Interviewer: The target is the pilus assembly protein PilZ from Mesoaciditogaceae, possibly just one domain: MAYFFEEVDINHIKPGLPLKIEVSSTNEFSGGEFKSTVDDIQGDLLKAGMPSLKGRFVPIPIGMMARISAVDQSSVYVFYASVLSNGEENGMTVTTFKLRSTIRRVQRRRFLRFEFIMNGTLKVAGTDQVYDFMTKDISAGGLRILMKANVDPGQIVLVTLDIDENLKLHDQQSQIVRKNDVESSELSEYGLTFLNMTSSFEDRMTRFVFKLELKSRGGKDD

The starting nanobody is: EVQLVESGGGLVQAGGSLRLSCAASGFFVSVNITTWYRQAPGKEREWVAAIIIIDRIAYADSVKGRFTISRDNSKNTVYLQMNSLKPEDTAVYYCNVAEEFAFGDYISYWGQGTQVTVSS

Modelled complex:
Amino acid sequence: MAYFFEEVDINHIKPGLPLKIEVSSTNEFSGGEFKSTVDDIQGDLLKAGMPSLKGRFVPIPIGMMARISAVDQSSVYVFYASVLSNGEENGMTVTTFKLRSTIRRVQRRRFLRFEFIMNGTLKVAGTDQVYDFMTKDISAGGLRILMKANVDPGQIVLVTLDIDENLKLHDQQSQIVRKNDVESSELSEYGLTFLNMTSSFEDRMTRFVFKLELKSRGGKDD
Amino acid sequence: EVQLVESGGGLVQAGGSLRLSCAASGFFVSVNITTWYRQAPGKEREWVAAIIIIDRIAYADSVKGRFTISRDNSKNTVYLQMNSLKPEDTAVYYCNVAEEFAFGDYISYWGQGTQVTVSS
């Protein structure tokens, strides 16, 4: 699937924007998704509040690569940066990142996820293995599902799911991109992304997710 | 720009070894899922091995014990070491990266492929 994005300069990353910072685990550091806020931008340097996980500040090791998302009202900005330093500036703990990629901007609405409960099936590509699943949520580009299976991240699956009367998937090529065990359950939670979507299909998915967004607001407030 | 370039394919006798490389630019393999696929003539694309952002590794049953996926973050490159090659391993091998762009949404990128031919 192709997303429409544009490359932008670092000046779009304004102080005060919330940050999601994703770092892989190593033998010496437990990675994960960390939260921070943009403090300042100086050239290709991003200064942020020291990243936190579950309310605790965590000094991410110098030299580690992070995938960083900054979110404003209309856009998500995605880029890569490495940790240059952890320290204190003006009494505040700060992590400085050095930009290592271009910055890609995508419309925020394309990544909204909404609760969506529906039964479907998937087939692991190249095998006869078929599994039943139940969805947990949906976005324009993918699903989060529960199923009793032992499928690995990276595998291609063919998804059959009736999303709406006018939006039916049959053997939709998709890729498993995340697997989490569910405590006290034989089920596992999987994230999957749709592959090879046409522009028409992407538009229909986006409109369907918009319909869910309007429904979730109940029409009561803005 | 985002690119994946496979290399290291070639002709090898059964029982031999090859190491495939997938060099990435425009994103970093250390924080994304990289998967090797292969496609033999007249067959559907088959996944082979995957390495994910938390260093979990998975292999297709047909290659377990013979193939090893690894990653060199300093070179932004993922490797597939293929040992004890069999004629049925003959295929074009493709590198695929699934990049998380936002919460739970991923973009897939594919390389052009590298041919592996195993003669008996």

Designer: All structures and binding effects here are computed, not measured.

Interviewer: Numbering each chain sequentially, the first mutant carries binder swaps Phe27Asn, Val31Leu and Thr35Ile. Phe27 rests on target Tyr80, Val31 on target Arg67 and Tyr80, and Thr35 on target Gly154. Does this weaken or strengthen the predicted association?

Designer: It weakens it greatly, so the starting design remains the current lead. No reliable pose emerges, and no single swap can be blamed.

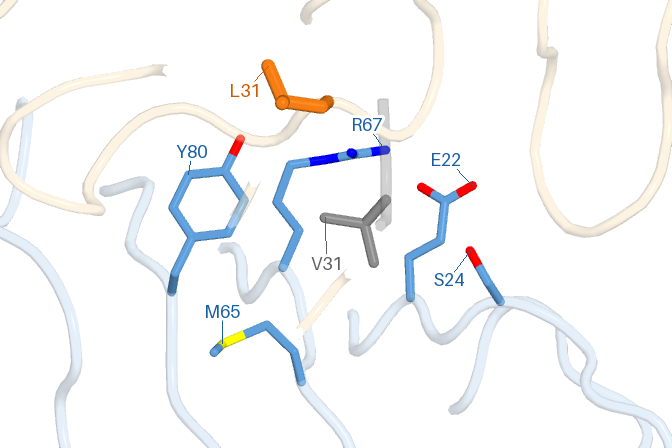
Val31Leu on the earlier pose near target Glu22, Met65, Arg67 and Tyr80, with the old side chain gray, the new orange and target residues blue. Dashes in these pictures mark polar contacts in a single prediction; the text goes by what most predictions agree on, which may be fewer bonds.

Interviewer: In CDR3, Gly104's backbone hydrogen-bonds to target Arg113, while Tyr106 lies against target Val177 and Thr193 and bonds to Arg178. What do Gly104Pro and Tyr106Trp do to affinity?

Designer: They lower predicted affinity sharply, leaving no trustworthy pose. Proline may constrain the loop, or tryptophan may not fit.

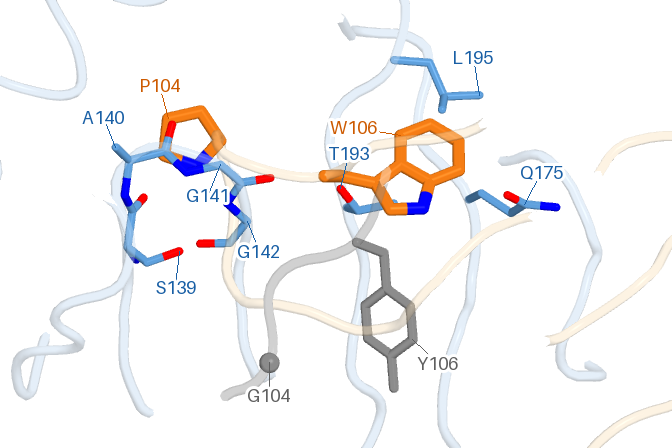
Gly104Pro and Tyr106Trp on the earlier pose, near target Ser139, Gln175 and Thr193.

Interviewer: Is Gly104Asp alone, beside target Arg113, a gain, a loss or neutral?

Designer: Neutral in the prediction, so it is not kept. A salt bridge to target Arg178 replaces the backbone bond, perhaps an even trade.

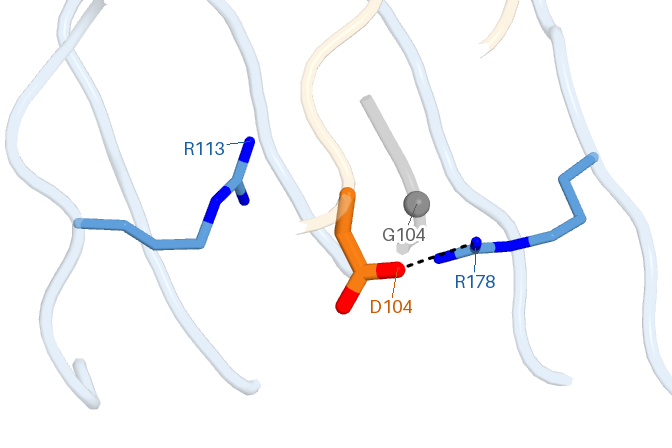
Gly104Asp with target Arg113 and Arg178.

Interviewer: CDR1's Phe28 contacts target Met65, Tyr80 and Arg100. CDR3's Asp105 touches target Phe111, pairs with Arg113 and bonds to Ser139. Might Phe28Tyr with Asp105Asn bind more poorly?

Designer: No, it is predicted to bind better and becomes the current lead. Tyr28 keeps the ring contacts and adds a hydrogen bond to target Arg100's backbone, while Asn105 retains only target Phe111. The hydroxyl plausibly helps, but neither swap is isolated.

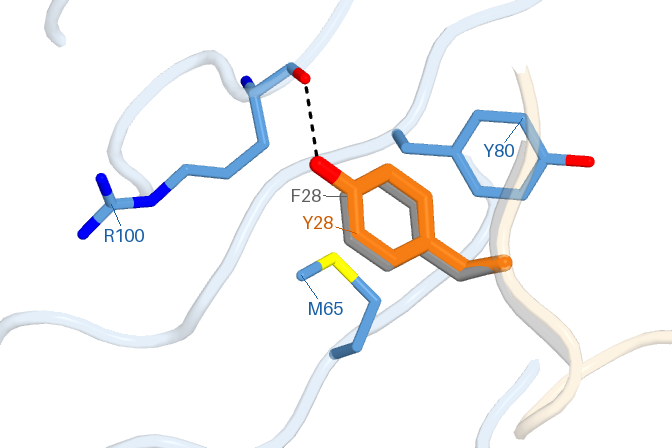
Phe28Tyr with target Met65, Tyr80 and Arg100.

Interviewer: Gly104 now grazes target Arg113, and Tyr106 still engages target Val177, Thr193 and Arg178. Is Gly104Leu with Tyr106Ser a predicted improvement?

Designer: No, a large step backward. Leu104 reaches target Phe4 and Val106, but Ser106 has no stable partner, and the binder shifts, losing contacts with target Tyr80 and Gly154. Both mutants replacing Tyr106 fare badly, suggesting an anchor, though both also change position 104.

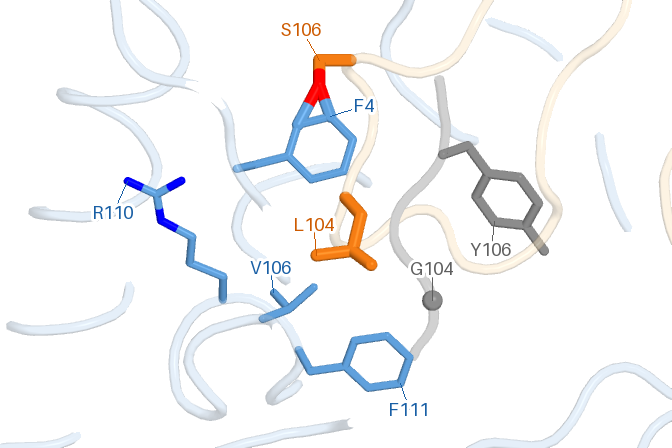
Gly104Leu and Tyr106Ser near target Phe4, Val106, Arg110 and Phe111, with the old binder on the new pose.

Interviewer: CDR2's Arg56 only brushes target Lys179. Does Arg56Glu weaken or strengthen the association?

Designer: It weakens the modelled association. Glu56 finds no lasting contact, and binder Ala102 leaves target Val106. Repulsion from target Asp152 is conceivable, but the contacts offer no clear explanation.

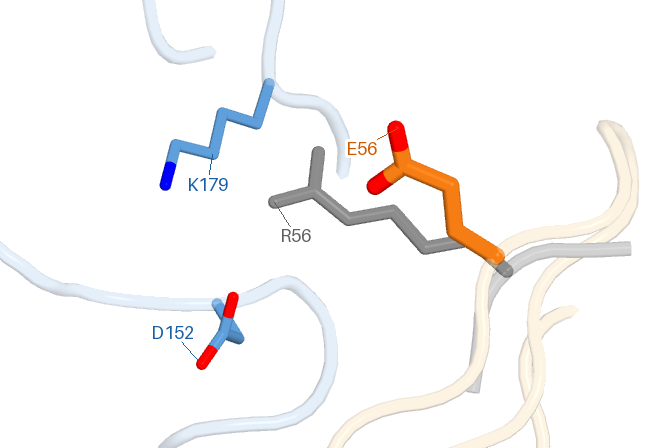
Arg56Glu with target Asp152 and Lys179.

Interviewer: CDR3's Glu100 forms salt bridges with target Arg67 and Arg178. Tell me what Glu100Asp does to affinity together with Arg56Gln, beside target Lys179.

Designer: The pair lowers predicted affinity. Gln56 skims target Pro153, and Asp100 keeps target Arg67 but loses Arg178. Aspartate's shorter reach may matter, as may losing binder Arg56 again.

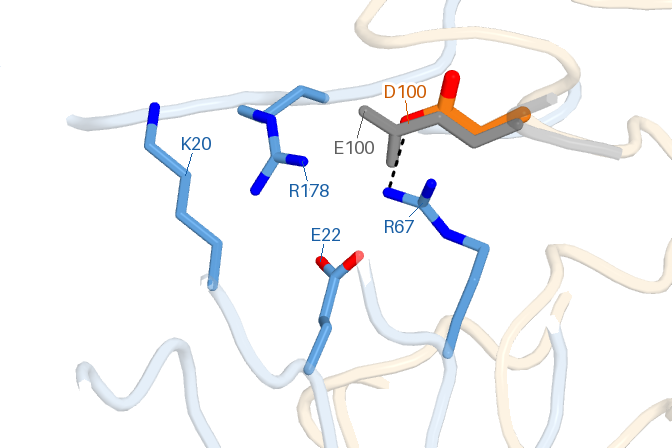
Glu100Asp with target Lys20, Glu22, Arg67 and Arg178.

Interviewer: Tyr28 sits against target Met65, Tyr80 and Arg100. Would you label Tyr28Asn gain, loss or neutral?

Designer: A predicted loss. Asn28 still touches target Met65 and Tyr80 but loses both packing and hydrogen bonding with Arg100. It is probably too small to span this patch.

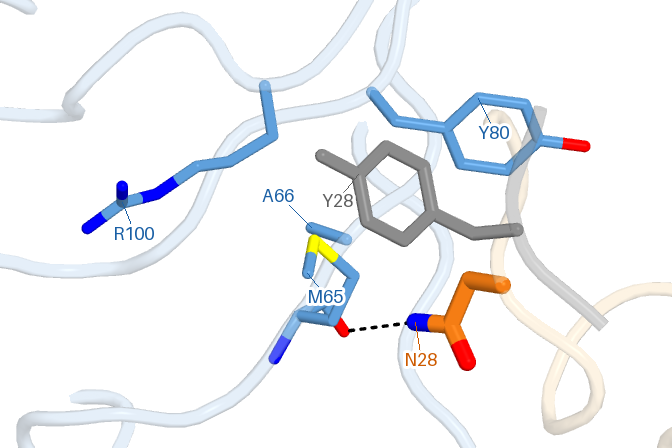
Tyr28Asn with target Met65, Ala66, Tyr80 and Arg100.

Interviewer: In the current lead, CDR3's Phe101 leans on target Tyr3 and Val106. Might Phe101Ile bind more poorly?

Designer: No, better binding is expected, and this becomes the current lead. Ile101 settles against target Phe4 and Arg104, and binder Ile53 gains packing with target Ser24. A compact, branched hydrophobic side chain may fit here more comfortably than a ring.

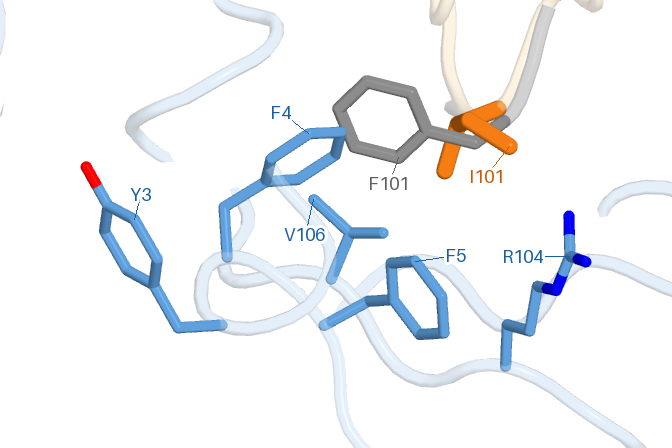
Phe101Ile with target Tyr3, Phe4, Arg104 and Val106.

Interviewer: Gly26 grazes target Arg104, Phe27 rests on target Tyr80, and Ile107 lies against target Phe4 and Phe5. Are Gly26Arg, Phe27Tyr and Ile107Glu together predicted to improve on the current lead?

Designer: No, they are a big step backward. Arg26 only brushes target Thr102 and Arg104, Tyr27 scarcely reaches target Tyr80, and Glu107 trades the target's phenylalanines for Ala2. A charge at that greasy patch seems costly, although any of the swaps could contribute.

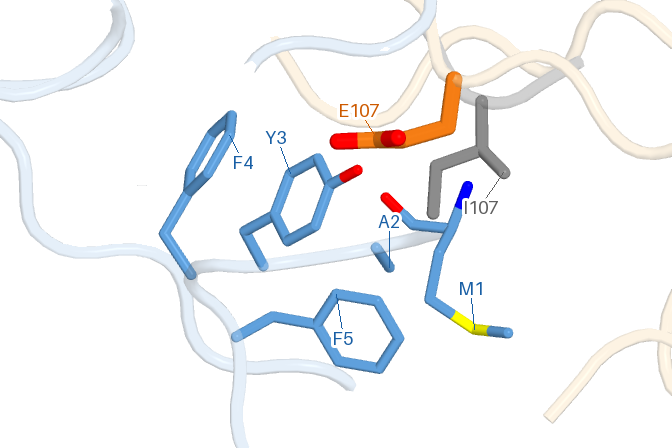
Ile107Glu with target Ala2, Tyr3, Phe4 and Phe5.

Interviewer: CDR1's Ser30 bonds through its backbone to target Ser24. Does Ser30Glu weaken or strengthen the association?

Designer: It is predicted to weaken it. Glu30 keeps that bond and adds contact with target Met65, so the local picture does not explain the loss. CDR3 contacts also rearrange, which might contribute.

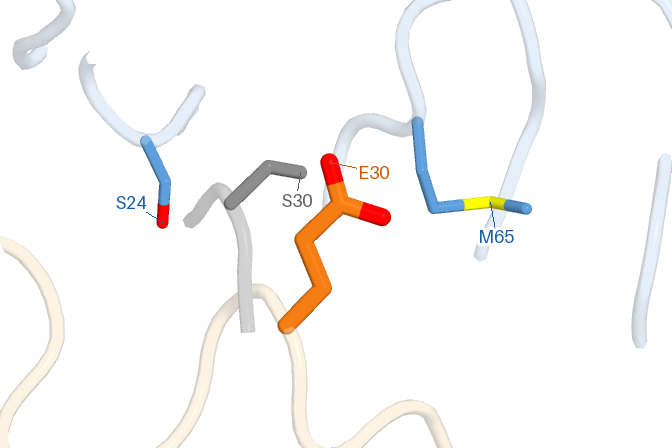
Ser30Glu with target Ser24 and Met65.

Interviewer: What does Tyr28Arg, replacing the ring against target Met65, Tyr80 and Arg100, do to affinity?

Designer: It lowers computed affinity greatly. Arg28 holds no stable contact with the target. It gives up aromatic packing and may be repelled by target Arg100, which could explain a steeper drop than with asparagine.

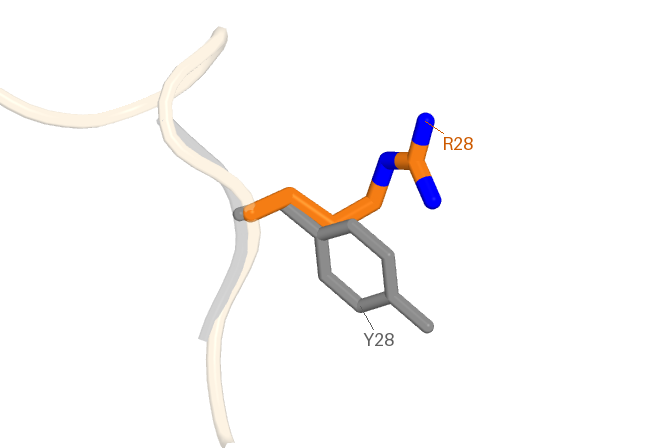
Tyr28Arg, with the old binder on the new pose and no target residues drawn.

Interviewer: CDR1's Val31 touches target Arg67 and Tyr80, with a backbone bond to that arginine. Is Val31Phe a gain, a loss or neutral?

Designer: A predicted gain, making it the current lead. Phe31 keeps those contacts and adds target Glu22, Met65 and Ala66, although binder Glu100 loses its bridge to target Arg178. The ring probably covers surface that valine cannot. Leucine appears here only alongside other swaps, so it says little about size.

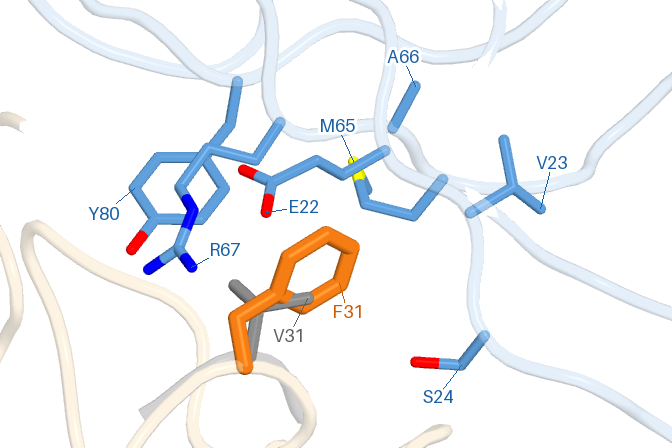
Val31Phe with target Glu22, Met65, Ala66, Arg67 and Tyr80.

Interviewer: In CDR3, Ala98 lightly touches target Gln175 and Val177, Phe103 skims target Phe111 and Arg113, and Gly104 grazes that arginine. Might Ala98Leu, Phe103Asp and Gly104Asp together bind more poorly?

Designer: No, this mutant is expected to bind better and becomes the current lead. Leu98 presses against target Gln175 and Val177. Asp103 pairs with target Lys20 and touches Phe111, despite nearby Glu33, while Asp104 bridges target Arg113 and Arg178. Fuller packing and matched charges may both help, but no swap earns sole credit, and Gly104Asp alone is neutral in the starting design.

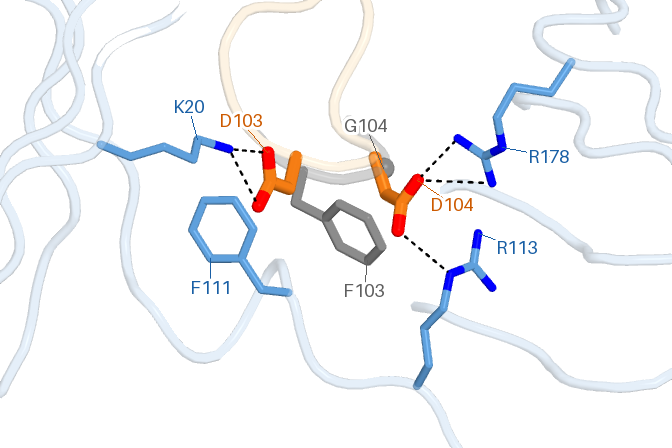
Phe103Asp and Gly104Asp with target Lys20, Phe111, Arg113 and Arg178.

Interviewer: Which design is best overall?

Designer: That one, with a confidently modelled interface and far better predicted binding than the start. It carries Phe28Tyr, Val31Phe, Ala98Leu, Phe101Ile, Phe103Asp, Gly104Asp and Asp105Asn: EVQLVESGGGLVQAGGSLRLSCAASGFYVSFNITTWYRQAPGKEREWVAAIIIIDRIAYADSVKGRFTISRDNSKNTVYLQMNSLKPEDTAVYYCNVLEEIADDNYISYWGQGTQVTVSS

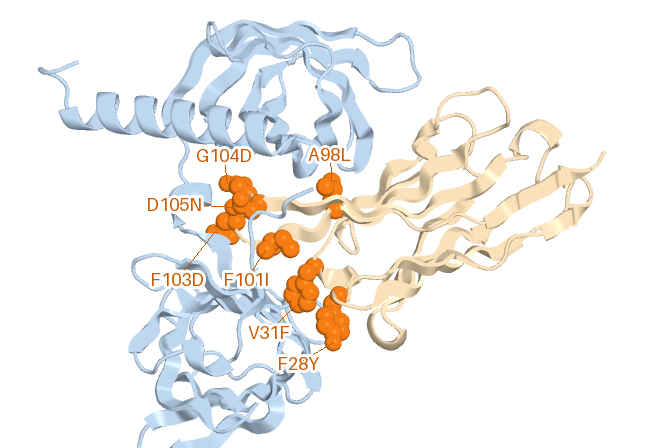
The final complex, with the target pale blue, the binder pale orange and side chains differing from the start as orange spheres.

Interviewer: What does this target want from a binder?

Designer: The predictions favor aromatic rings at binder positions 27, 28 and 31, covering the patch around target Met65 and Tyr80. In CDR3, they favor hydrophobic Ile101 and Ile107 near target Phe4, and probably Leu98 and Tyr106 against target Val177. Acidic side chains at 99, 100, 103 and 104 complement target Arg104, Arg67, Lys20, Arg113 and Arg178, though an added salt bridge alone need not help. The binder's framework residues Tyr37 and Trp47 also make contact, but remain untested.

The predictions argue against a small polar or positive residue at binder position 28, glutamate at 30, and replacing Arg56. With less certainty, because those swaps come in combinations, they also discourage replacing Tyr106, putting proline or leucine at 104, and placing a charge at 107.